# Designing a minibinder against a PRC-barrel domain-containing protein

The target is a PRC-barrel domain-containing protein.

Target sequence: MFEAGGIREWRGHDVVDAGGHKIGTLESVHVDTATDQPSFATVTVVLPTRRRLVFVPLSDPTVGPGCPKVPLPESRVKHAPGIDTDGELPAEDEAAVFAHYGLTYAPGTGGERRLALRQEPSGP

Starting binder: PSPRERLFRGLPEASQMYFDLALKYRRMARATGSRRLKRRYRMLAVMHRNADKEAQAMVDAMQ

This is the structural model for those sequences.
Amino acid sequence: MFEAGGIREWRGHDVVDAGGHKIGTLESVHVDTATDQPSFATVTVVLPTRRRLVFVPLSDPTVGPGCPKVPLPESRVKHAPGIDTDGELPAEDEAAVFAHYGLTYAPGTGGERRLALRQEPSGP
Amino acid sequence: PSPRERLFRGLPEASQMYFDLALKYRRMARATGSRRLKRRYRMLAVMHRNADKEAQAMVDAMQ
Repeated sequence: MFEAGGIREWRGHDVVDAGGHKIGTLESVHVDTATDQPSFATVTVVLPTRRRLVFVPLSDPTVGPGCPKVPLPESRVKHAPGIDTDGELPAEDEAAVFAHYGLTYAPGTGGERRLALRQEPSGP
Repeated sequence: PSPRERLFRGLPEASQMYFDLALKYRRMARATGSRRLKRRYRMLAVMHRNADKEAQAMVDAMQ
């Protein structure tokens, strides 16, 4: 299981599918607002004329050195909903992210968003 | 090459540069403890994100 506080150790690492093929590069982690545990990562994927920042579920938090693995086809990930490079996922778009991966969606506590960007501690 | 061809050839590379810069400034905004620098870096991230989206839209319009 990757430690949630280890985002610096993850950023820039390849994200690979079950067969070890590179899907993209890890950028950030989003936590479930109800449990405060990692739920989705954002991953930079390369397409012929652009790059996209897309959501990828962290469905197996098994601890392992090196690249996070996802048991998902590259094509599923490359067509996933994404966000702008400086943006946040709008709360109304969370359901589409979950639906893309066949996951059940319910809003977080108080009817608010279920996903939150994990913040890094402020530096000096 | 025509003006259109020159623009089209450079747009994917420009989009990539703007994307990378936007991510860089987003990371810098998250890393700094200075409220003034954080605002500055967020503004730079937005500017480069907008430039990336414009470049992408031009590519789409030409295809």

Every structure here is a model, and every verdict on binding is computed from it rather than measured.

## The contacts with target R51 and D84

Problem: Judge the binder variant D20Q+K53N: does predicted binding drop?

Solution: Yes, it drops steeply, and the starting design remains the incumbent. Binder D20, on helix 1, forms a salt bridge with target R51, while binder K53, on helix 2, forms one with target D84. With neutral amides at both, the candidate has no reliable docking position. Charge pairing probably matters, though we cannot say which bridge matters more.

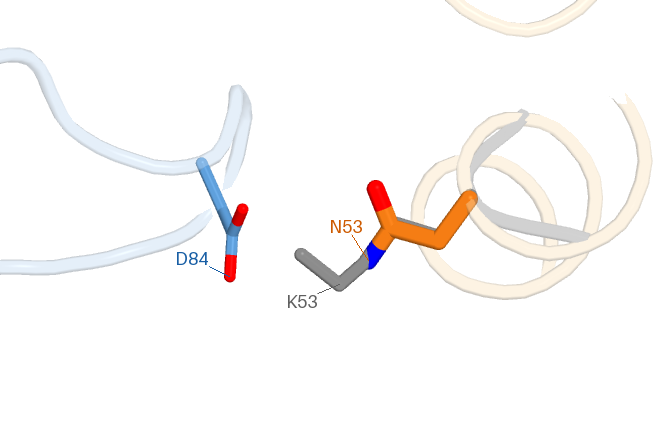
K53N beside target D84, laid onto the earlier pose, with the old side chain gray, the new one orange and the target blue. The close-ups each come from a single predicted structure, whose polar contacts are dashed; some don't hold up in repeat predictions, and the text doesn't count them.

Problem: Is the Q16G+T32N candidate predicted to bind better than the incumbent?

Solution: Yes, it is the better binder in the model, and it becomes the incumbent. Binder Q16, on helix 1, rests against target R51, which glycine only grazes, and binder F19 now reaches target L53. Removing bulk may let the helix settle closer. Binder position 32, in a loop, makes no lasting target contact before or after.

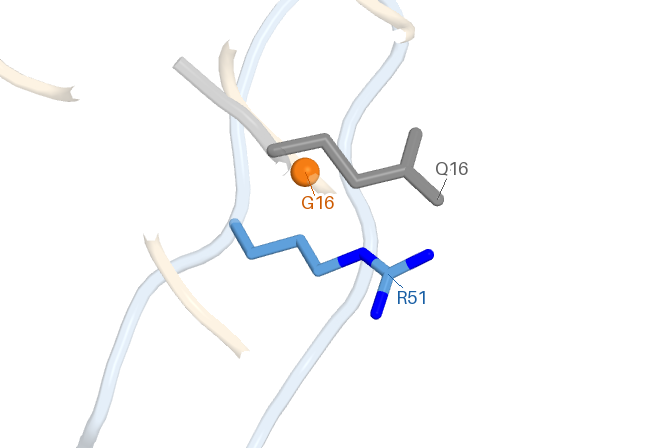
Q16G beside target R51.

## Helix 1 against target T49 and the neighbouring strands

Problem: If you try P12I, what outcome for binding do you anticipate?

Solution: A predicted improvement, and it is carried forward. Both side chains lie against target T49, but isoleucine may fit the threonine's methyl group better, and it frees the backbone from proline's ring. On helix 2, binder Q56 gains a hydrogen bond to the backbone of target T49, while binder D60 loses its salt bridge to target R50.

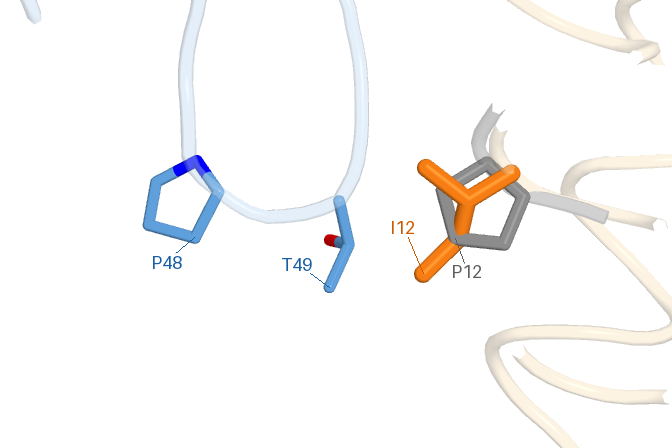
P12I beside target P48 and T49.

Problem: Does I12V undermine what the incumbent already does well?

Solution: No, it keeps pace in the prediction, and I12 stays. Valine still leans on target T49, and binder F8 joins it there, perhaps making up for the missing carbon. Either branched hydrophobic residue seems to serve.

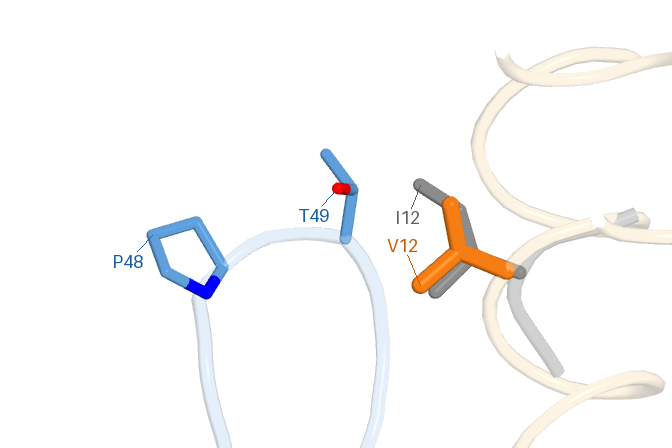
I12V beside target P48 and T49.

Problem: Suppose we swap in F19N+L23K. Is that an upgrade?

Solution: No, a large predicted downgrade, and the incumbent stands. Binder F19 nestles among target T44, R51, R52, L53 and T85, while binder L23, one turn along, meets target E27 and T85. The candidate cannot be placed with confidence. The likely cause is that polar side chains replace a continuous nonpolar patch, though their separate effects are unknown.

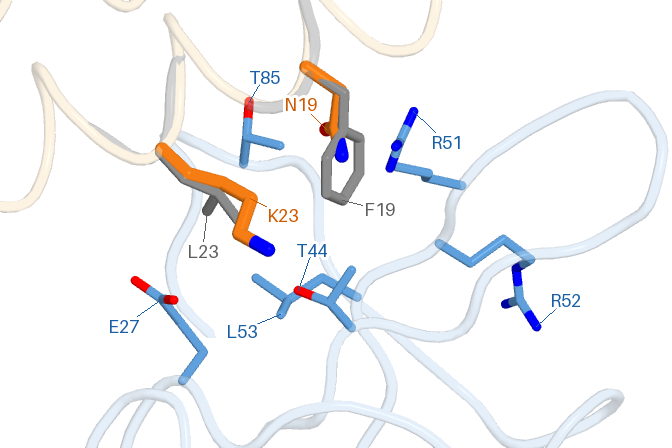
F19N+L23K, laid onto the earlier pose, among target E27, T44, R51, R52, L53 and T85.

Problem: What is your verdict on I12S+M17Y?

Solution: Detrimental, by prediction, so neither substitution is kept. Small, polar serine hardly reaches target T49, although binder F8 picks up a contact there. Binder M17 only brushes target R51, and tyrosine finds no regular partner. Lost packing at position 12 is the likelier explanation, but the tyrosine may contribute.

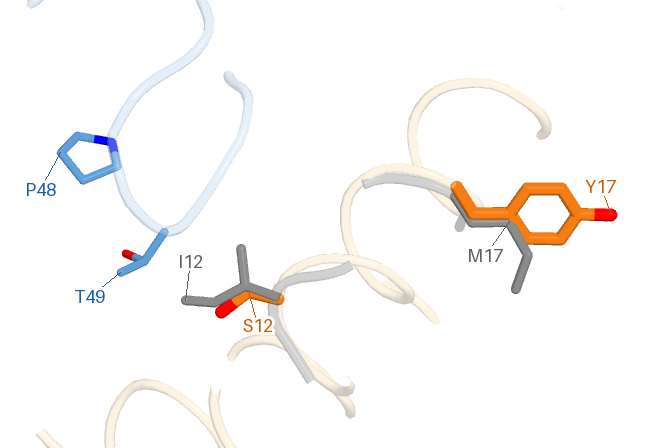
I12S+M17Y with target P48 and T49.

## The binder's connecting loop and helix 1

Problem: Judge the N32T candidate: does predicted binding drop?

Solution: No, it holds steady, and the incumbent keeps N32. Neither loop residue stays in touch with the target. Because this substitution undoes half of Q16G+T32N without evident cost, it points to Q16G as the source of that earlier gain.

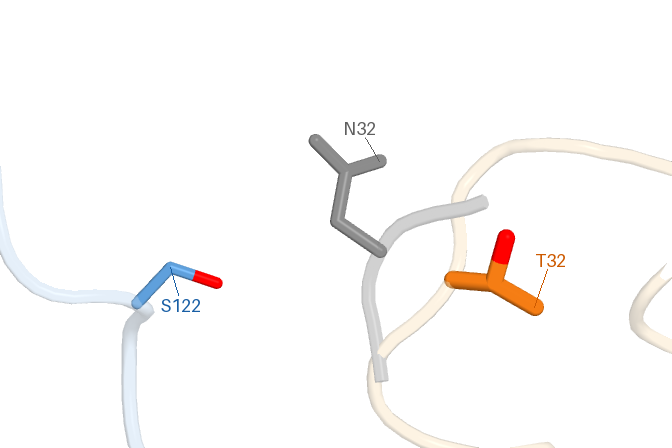
N32T with target S122.

Problem: Is the I12V+N32T version a better binder than the incumbent?

Solution: No, they are predicted to be on par, and nothing is adopted. Binder V12 and F8 again share target T49, and binder position 32 again has no steady partner. Two individually neutral substitutions remain neutral together.

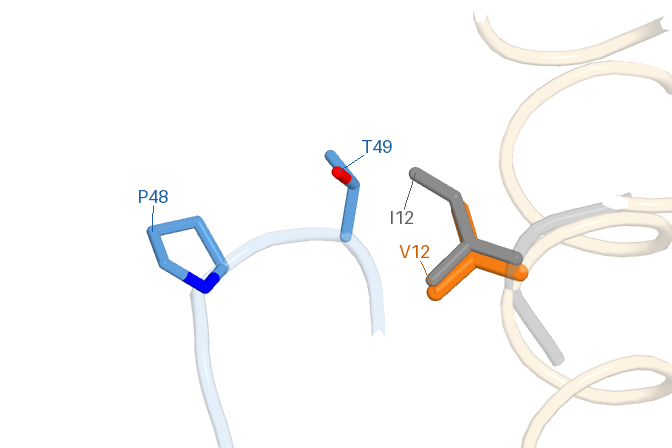
I12V, from I12V+N32T, beside target P48 and T49.

Problem: If you try G16A, what do you expect for binding?

Solution: Essentially no predicted change, so G16 stays. In the incumbent, the glycine's backbone makes a hydrogen bond to target R51, whereas alanine packs against that arginine. There appears to be room for a methyl group, even if the longer glutamine seems less welcome.

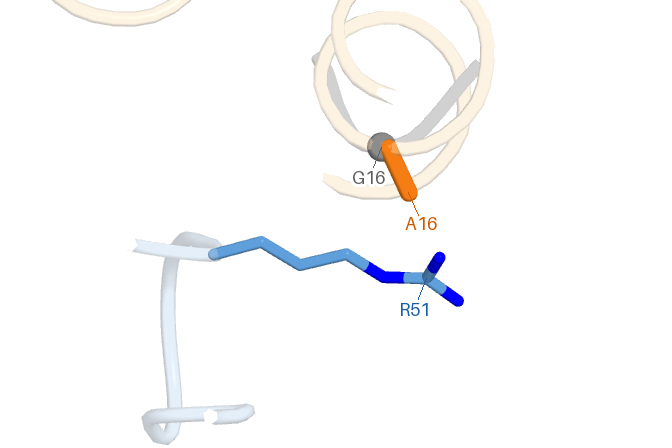
G16A beside target R51.

## The flanks near target R11 and T49

Problem: Does R27Y+V59N undermine the incumbent's modelled hold on the target?

Solution: Yes, it undermines it, and the candidate is set aside. Binder R27, on helix 1, sits near the like-charged target R11 but forms a salt bridge with target E27. Tyrosine keeps the R11 contact and gives up the bridge. On helix 2, V59N leaves little contact with target T49.

Elsewhere, binder Q56 shifts its hydrogen bond from target T49 to R50, binder D60 regains its bridge to R50, and binder R26 leaves target D86. The losses apparently outweigh these gains and any relief of repulsion, but neither substitution can be blamed alone.

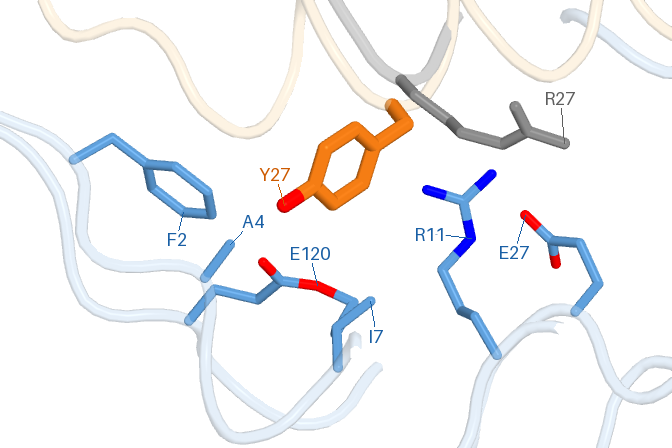
R27Y among target residues including R11, E27 and E120.

Problem: Suppose someone swaps in Q63R. Is that an upgrade?

Solution: No, the prediction is more of a wash, and Q63 stays. The binder's terminal glutamine just skims target T49, while arginine forms a hydrogen bond to it. A bond at a chain end, probably mobile and exposed to water, may be worth little.

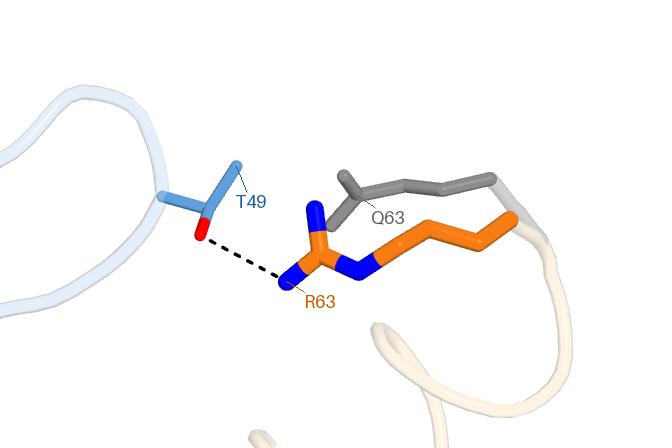
Q63R beside target T49.

## The patch between target R51 and T85

Problem: What is your verdict on F19Q+R30L?

Solution: Strongly detrimental in the model, and neither is kept. Binder Q19 makes hydrogen bonds to the backbone of target T49 and R51 and lies against R50 and R51, but abandons target T44, R52, L53 and T85. Binder L30, farther along helix 1, keeps the contact with target L117 and adds E88.

The surroundings shift too: binder L23 leaves target E27, binder L23 and R26 reach target L53, and binder R42 pairs with target E88. These new contacts seem unable to replace the ring's packing, though R30L may share the blame.

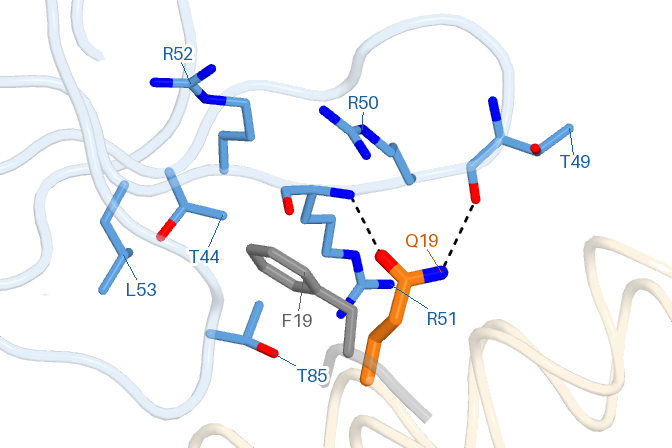
F19Q among target T44, T49, R50, R51, R52, L53 and T85.

Problem: Judge the L23T candidate: does predicted binding drop?

Solution: Yes, it drops sharply, so L23 stays. Leucine presses against target E27 and T85, whereas with threonine no dependable binding arrangement emerges. Here a single substitution is responsible. Threonine is shorter, more polar and less favorable in a helix, so it may both leave a gap and unsettle helix 1.

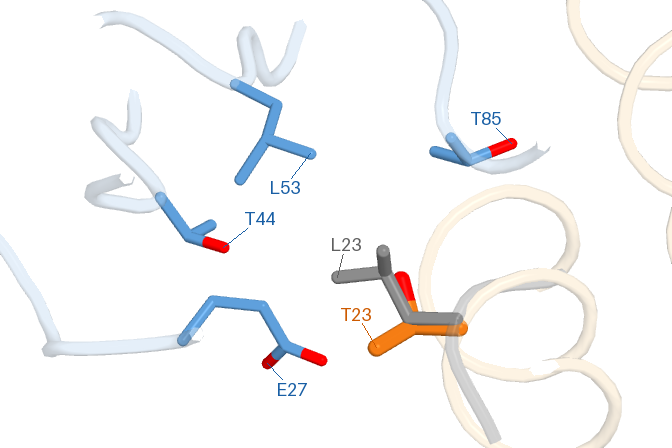
L23T, laid onto the earlier pose, among target E27, T44, L53 and T85.

Problem: Is the F19Y+Q63Y version a better binder than the incumbent?

Solution: No, it is predicted to be far poorer and is dropped. Binder F19 is closely surrounded by target residues, while binder Q63 only grazes target T49. With both tyrosines, the model finds no convincing placement. Since position 63 tolerates arginine, suspicion falls on the added hydroxyl at 19, which may lack room or a partner. Neither tyrosine is tested alone, however.

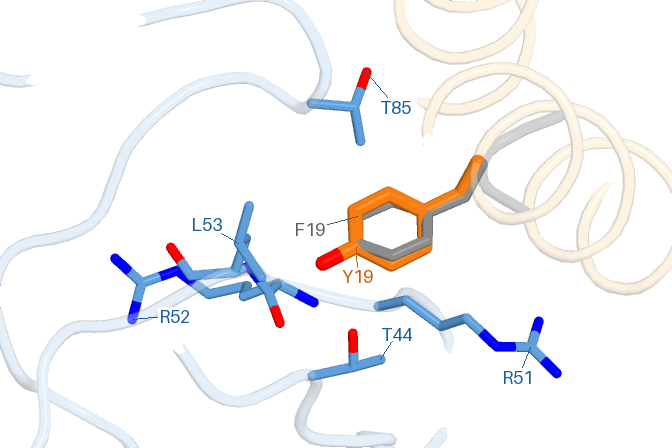
F19Y, laid onto the earlier pose, among target T44, R51, R52, L53 and T85.

Problem: If you try I12H+F19D, what outcome do you anticipate?

Solution: A large predicted decline, leaving the incumbent in place. The binder loses both the isoleucine against target T49 and the ring against the target's strands, and its docking becomes uncertain. Aspartate might seem suited to target R51 and R52, but it is short and costly to shield from water. Position 19 probably needs nonpolar bulk, although histidine at 12 may also hurt.

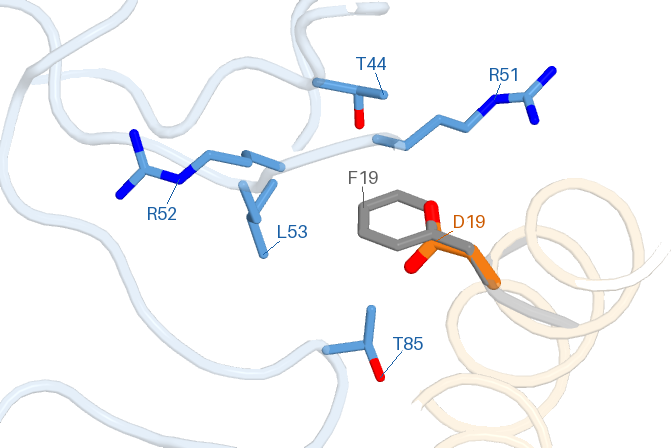
F19D, laid onto the earlier pose, among target T44, R51, R52, L53 and T85.

## Helix 1 beside target D86 and R51

Problem: Does R26L undermine what the incumbent already does well?

Solution: No, it is predicted to keep pace, and it is not adopted. Binder R26 rests on target D86 without a salt bridge, and leucine touches both D86 and G87. Binder F19, A22 and R49 lose packing against target L53, T85 and D86, respectively. A positive charge at 26 thus seems dispensable despite the acidic neighbour.

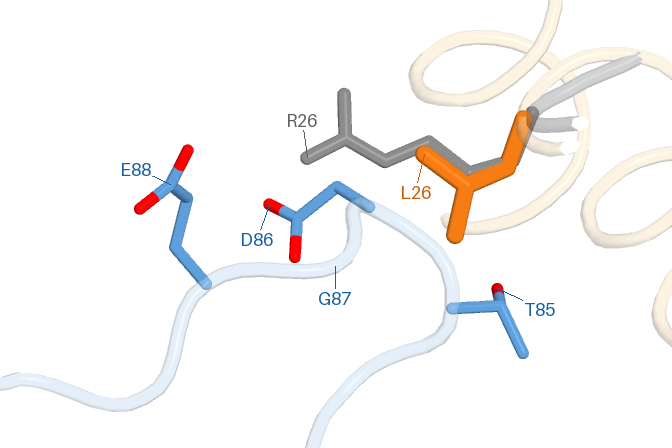
R26L beside target T85, D86, G87 and E88.

Problem: Suppose we swap in D20E+R26Q. Is that an upgrade?

Solution: Yes, a predicted upgrade, and the candidate becomes the incumbent. Binder E20 keeps the salt bridge with target R51, and binder Q26 still rests on target D86, so the contacts do not explain the gain. Glutamate's longer reach might ease the bridge's geometry, but the credit belongs to the pair.

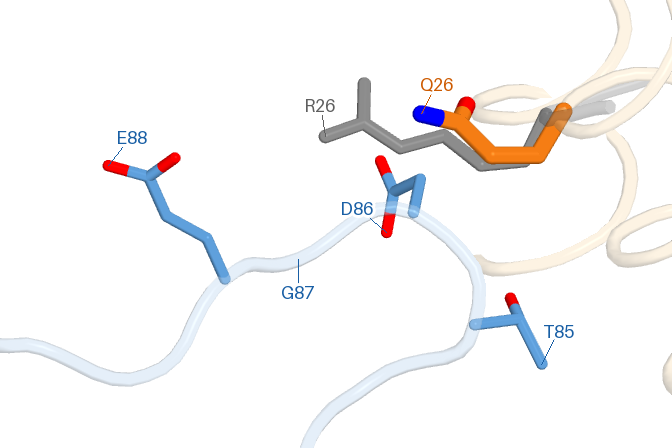
R26Q beside target T85, D86, G87 and E88.

## The whole interface

The best design carries P12I+Q16G+D20E+R26Q+T32N. It is predicted to bind far better than the starting design, with a confidently modelled interface.

Final binder: PSPRERLFRGLIEASGMYFELALKYQRMARANGSRRLKRRYRMLAVMHRNADKEAQAMVDAMQ

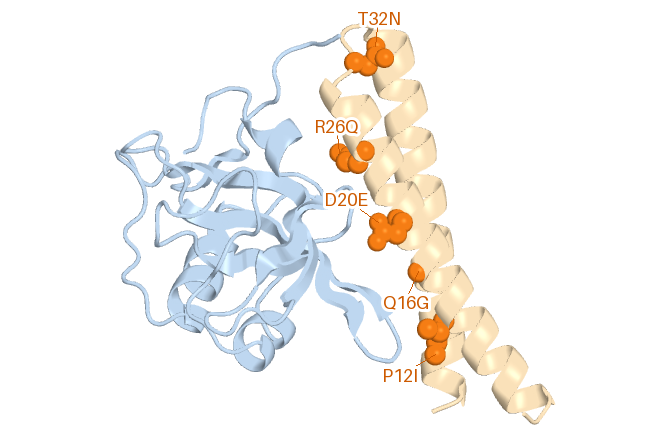
The final complex, with the target pale blue, the binder pale orange and the side chains that differ from the start as orange spheres.

The predictions favor a nonpolar centre on binder helix 1, with phenylalanine at 19 against the target's strands and T85, and leucine at 23 beside it. They also favor isoleucine or valine at binder position 12 against target T49, and glycine or alanine at 16 beside target R51.

Around that centre, the favored designs keep complementary charges: an acid at binder position 20 for target R51, binder R27 for target E27, binder R49 for target D84 and D86, and binder K53 for target D84. None of these bridges is tested alone. Binder positions 26, 32 and 63 tolerate some variety, and the best prediction pairs Q26 with E20.

The predictions argue most directly against threonine at binder position 23. From paired substitutions, they also discourage replacing F19, even with tyrosine, putting a polar residue at 12 or 59, and neutralizing the charges at 20, 27 and 53.